User: The target is the PTS system, glucose subfamily, IIA component from Bacillota.

Target sequence: MIKIFKSLKNNQKNTNNVYAVVNGVSFNLEYVDDNVFSKKVMGEGVAIVPTSSEVCAPCAGVLTTLFPTGHAFGITRDDGVEILVHIGLDTVNLKGKGFTILKKKNQKVGAGEKIIKLDLNYLRNENIDYTIMIVFLDTKGKTLKLEKYGKVTAGKSIITVM

Starting nanobody, numbered sequentially like the target: DVQLVESGGGLVQAGGSLRLSCAASGFTERNLASYWGRQAPGKGREWVSGINYDGDRTAYASSVKGRFTISRDNAKNTLYLQMNNLKPEDTALYYCARLTIVDSISLPTYWGQGTQVTVSS

Expert: All structures and effects described here come from computational prediction, not from measurement.

User: The first round changes the binder's CDR2 with R57W. What happens?

Expert: It is computed to be strongly unfavorable. R57 rests against the target's V41 and G43, whereas the W57 variant has no reliably predicted placement. A bulky, rigid ring may fit this loop poorly compared with flexible arginine. The starting design remains the baseline.

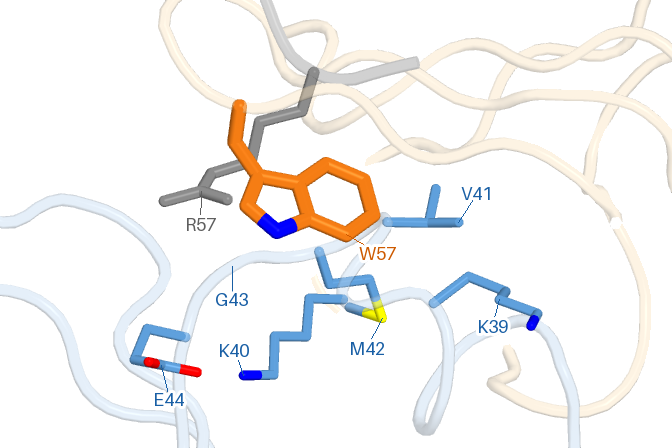
R57W beside target residues K39 through E44, with the old side chain gray, the new one orange and the target's residues blue. In every panel, a dashed line is a polar contact in that particular model; the discussion ignores those that don't recur across predictions.

User: What about R57E with A59W in CDR2 and I101N in CDR3?

Expert: Together they are expected to hurt badly. In the baseline, R57 meets the target's V41 and G43, A59 meets K39, and I101 meets T65 and F67. The variant cannot be placed with confidence. Reversed charge, added bulk or lost hydrophobic surface could each be responsible, and none of the changes is kept.

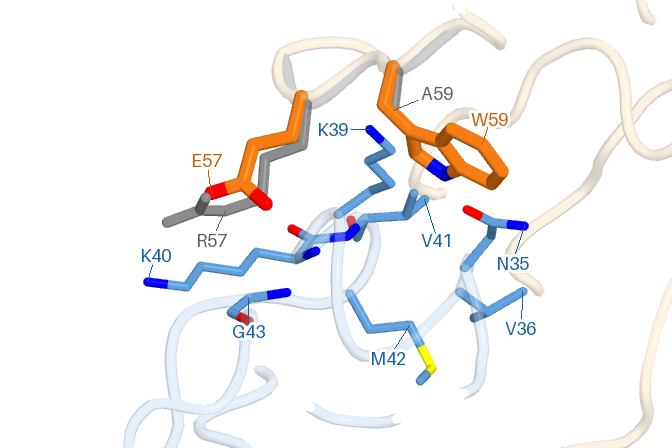
R57E and A59W laid onto the earlier pose, near target N35, V36 and K39 through G43.

User: How does D103N in CDR3 fare?

Expert: It is computed to be about neutral. Aspartate and asparagine both only graze the target's F67, so the charge seems to matter little in this pose. The baseline keeps D103.

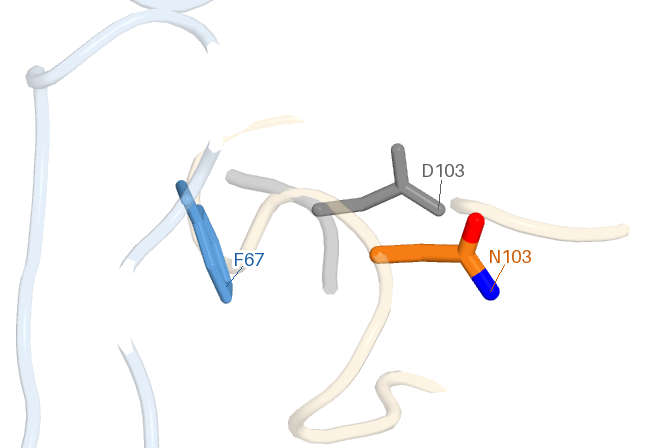
D103N next to target F67.

User: And I105V, in the same loop?

Expert: Little difference is expected. I105 sits against a hydrophobic patch formed by the target's V36, F37 and M42, while the shorter valine makes no lasting contact. The contacts do not explain why that loss is tolerated. I105 stays.

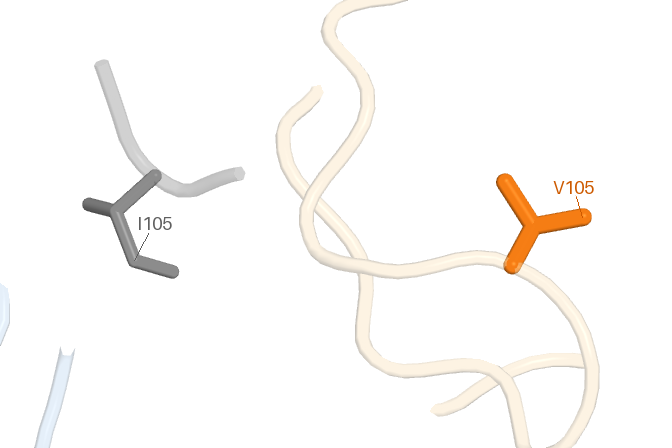
I105V, with the old binder laid onto the new pose and no target residue close enough to draw.

User: The next round combines L99V, D103E and S104T in CDR3. What is the result?

Expert: The combination is computed to be favorable and becomes the baseline. L99 leans on the target's V36, whereas V99 just brushes M42. E103 loses the faint touch on target F67, and T104 gives up serine's contact with V92. These thinner contacts do not account for the gain, and no single change can take the credit.

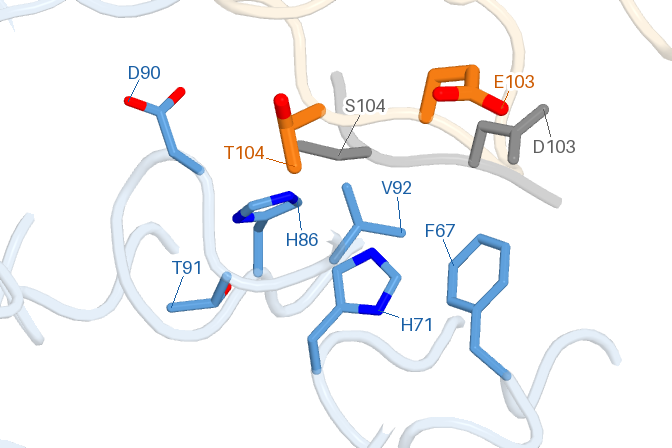
S104T and D103E with target F67, H71, H86 and D90 through V92.

User: What does I101M do in CDR3?

Expert: This change is expected to help, and it is carried forward. Both side chains lie against the target's T65 and F67. Since the partners are the same, the likely difference is fit: unbranched, flexible methionine may settle against the aromatic ring more easily than isoleucine.

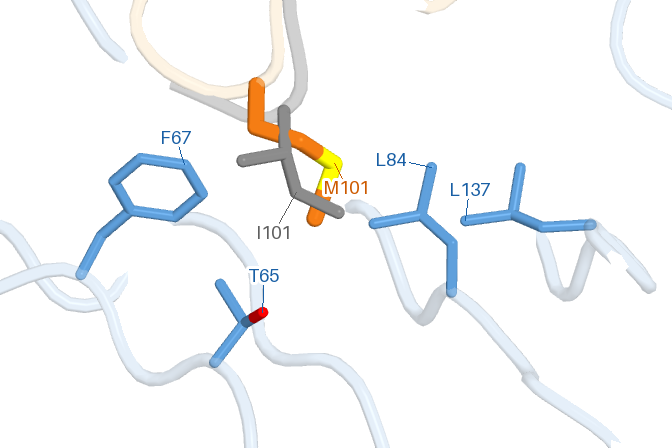
I101M among target T65, F67, L84 and L137.

User: Suppose E29G in CDR1 comes with S106G in CDR3?

Expert: The pair is computed to be favorable and joins the baseline. Position 29 has no stable contact before or after. S106 hydrogen-bonds to the target's D90, while G106 only skims F67 and H71. The binder also shifts, separating its Y35, A59 and M101 from target V36, K39 and T65, respectively. Glycine's backbone freedom may allow a better overall seating, though the two changes cannot be judged separately.

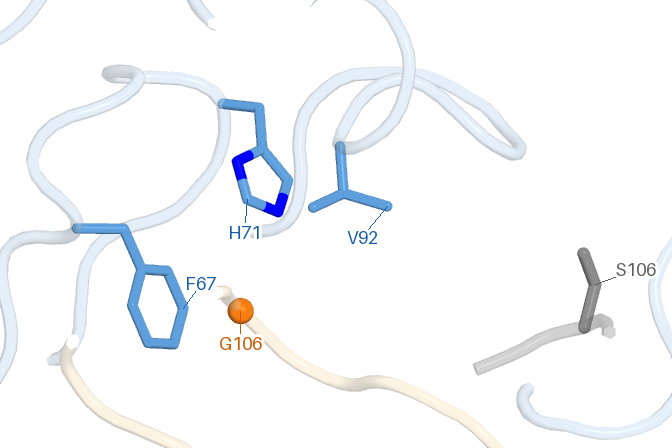
S106G near target F67, H71 and V92, with the old binder laid onto the new pose.

User: How about P108I in CDR3?

Expert: Isoleucine here is expected to help. Proline has no consistent contact, but I108 packs against the target's V92. Pairing two aliphatic side chains plausibly buries more hydrophobic surface, and releasing proline's backbone constraint may contribute too. The baseline now includes I108.

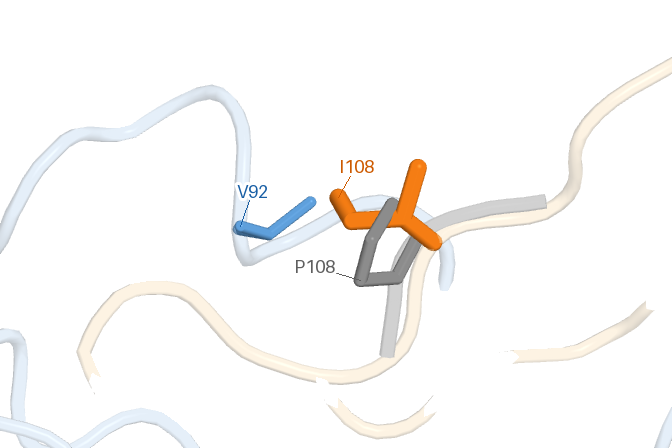
P108I beside target V92.

User: What follows from D54K in CDR2?

Expert: The computed effect is negligible. D54 has no regular partner, while K54 forms a salt bridge with the target's D138. The charges are complementary, but the cost of shedding water and ordering a lysine may cancel the benefit. The change is not adopted.

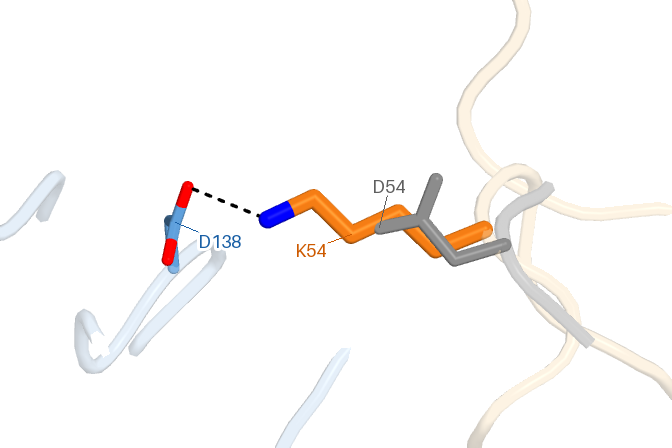
D54K beside target D138.

User: This round pairs R30I and L32F in CDR1. How does it turn out?

Expert: It is expected to hurt greatly and is dropped. I30 cannot replace the salt bridge from R30 to the target's E82, while F32 still meets M42 as leucine does. Elsewhere, binder A33 leaves target V41, R57 loses its hydrogen bond to the K40 backbone, and L107 leaves F67. The salt bridge may hold the wider interface in position, but the larger ring at 32 could also disturb it.

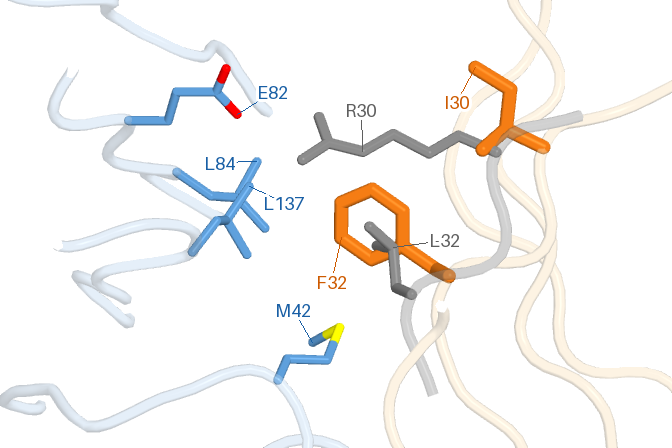
R30I and L32F with target M42, E82, L84 and L137.

User: What if D54K is accompanied by its CDR2 neighbor Y53P?

Expert: That is expected to neither help nor hurt. Neither tyrosine nor proline at 53 engages the target, and K54 goes from aspartate's lack of contact to only a glancing one with target D138. Binder L32 gains contact with target L137, without evident net benefit. The baseline stands.

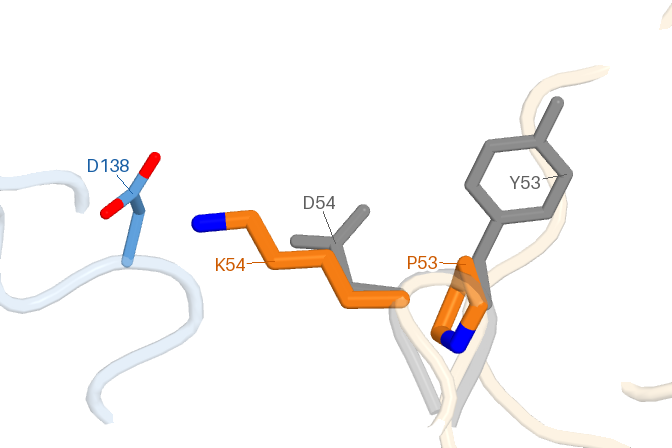
D54K and Y53P near target D138.

User: And E103Y in CDR3?

Expert: It is computed to be roughly equivalent. In the current baseline, E103 forms a salt bridge with the target's K105. Tyrosine instead hydrogen-bonds to that lysine and lies against it, apparently an even trade. E103 is retained.

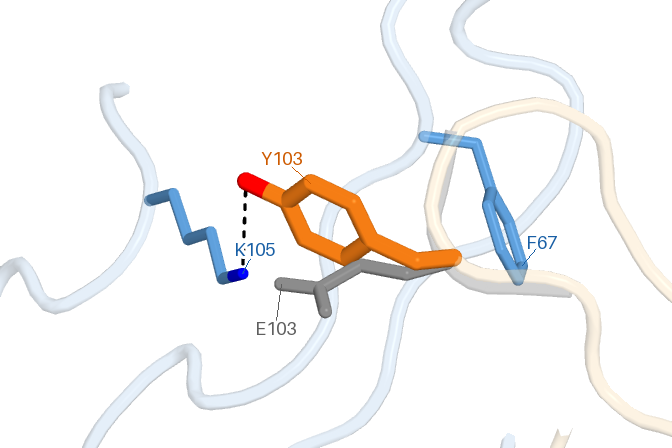
E103Y with target F67 and K105.

User: What comes of S34M in CDR1?

Expert: No real effect is expected. Neither serine nor the longer methionine holds a contact with the target, so the added hydrophobic surface probably goes unused. S34 remains.

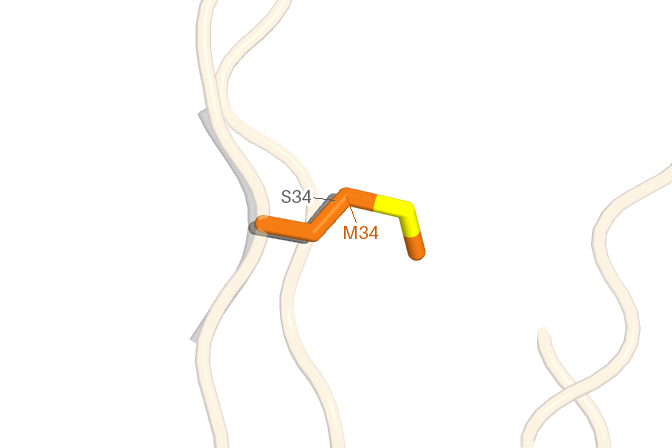
S34M, with no target residue near enough to be shown.

User: Take R30K in CDR1, R57K in CDR2 and L107V in CDR3 together. What happens?

Expert: The set is computed to be highly unfavorable and is not kept. K30 preserves the salt bridge to the target's E82. K57, however, loses arginine's hydrogen bond to the target's K40 backbone and scarcely reaches G43. L107 nestles among target F37, M42, F67 and L84, whereas V107 meets only H86. The losses at 57 and 107 look the likelier causes, though neither is isolated. Conserving charge or hydrophobicity need not conserve reach and shape.

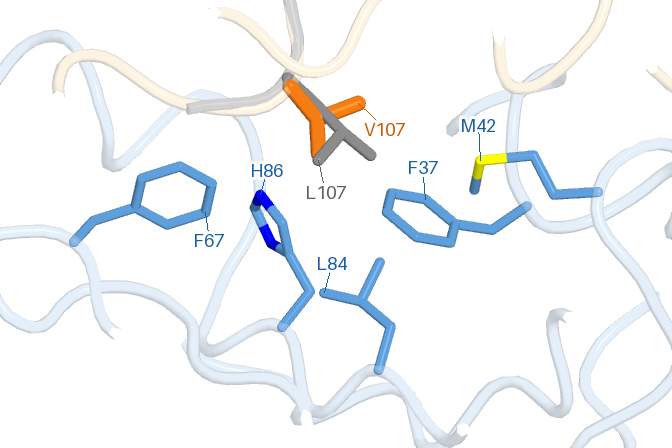
L107V among target F37, M42, F67, L84 and H86.

User: What about L107I alone?

Expert: Its computed effect is essentially neutral, so L107 stays. Isoleucine keeps the contact with the target's L84 but loses F37, M42 and F67. The contacts leave this tolerance unexplained, although retaining leucine's hydrophobic volume may be enough.

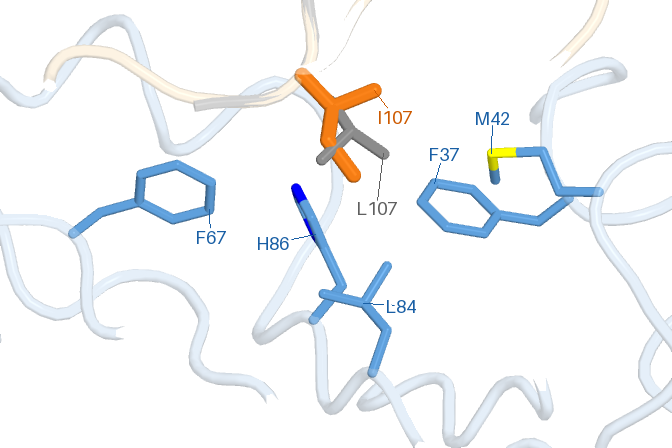
L107I among target F37, M42, F67, L84 and H86.

User: Which design is best overall, and what does this target want from a binder?

Expert: The best carries E29G, L99V, I101M, D103E, S104T, S106G and P108I. It is computed to be far more favorable than the start, with a confidently predicted interface.

Its sequence is: DVQLVESGGGLVQAGGSLRLSCAASGFTGRNLASYWGRQAPGKGREWVSGINYDGDRTAYASSVKGRFTISRDNAKNTLYLQMNNLKPEDTALYYCARVTMVETIGLITYWGQGTQVTVSS

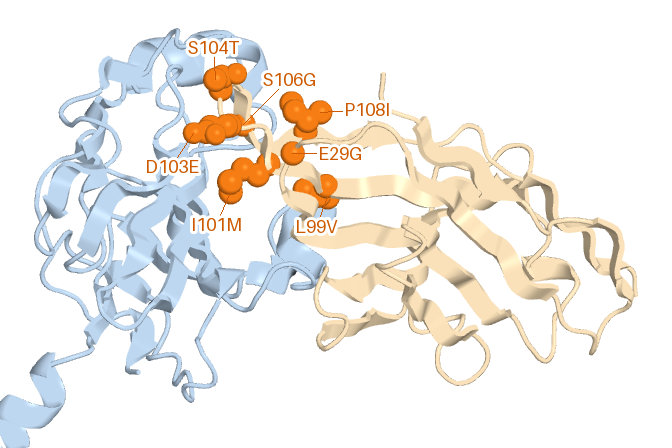
The whole final complex, with the target pale blue, the binder pale orange and side chains that differ from the start as orange spheres.

The predictions favor a CDR3 that covers the target's hydrophobic surface with nonpolar side chains. Binder L107 sits among target F37, M42, F67 and L84, with V99 on V36, M101 on F67 and I108 on V92. Flexible methionine at 101 and isoleucine at 108 have the clearest support, since each is expected to help on its own. Isoleucine is tolerated at 107, and the glycines at 29 and 106 are supported only as a pair.

Around that center, the favored design has a positive charge at 30 facing target E82, arginine at 57 bonding to the K40 backbone, and glutamate at 103 facing K105, where tyrosine serves about as well. Binder L32 and A33 cover target M42 and V41, and framework W47 rests on N35 and K39.

The predictions argue against tryptophan at 57, and every variant that replaces this arginine fares much worse, although the others carry additional changes. They also disfavor R30I with L32F, and valine at 107 combined with lysines at 30 and 57. The changes tried at 34, 53 and 54 offer no expected gain, even when one adds a salt bridge.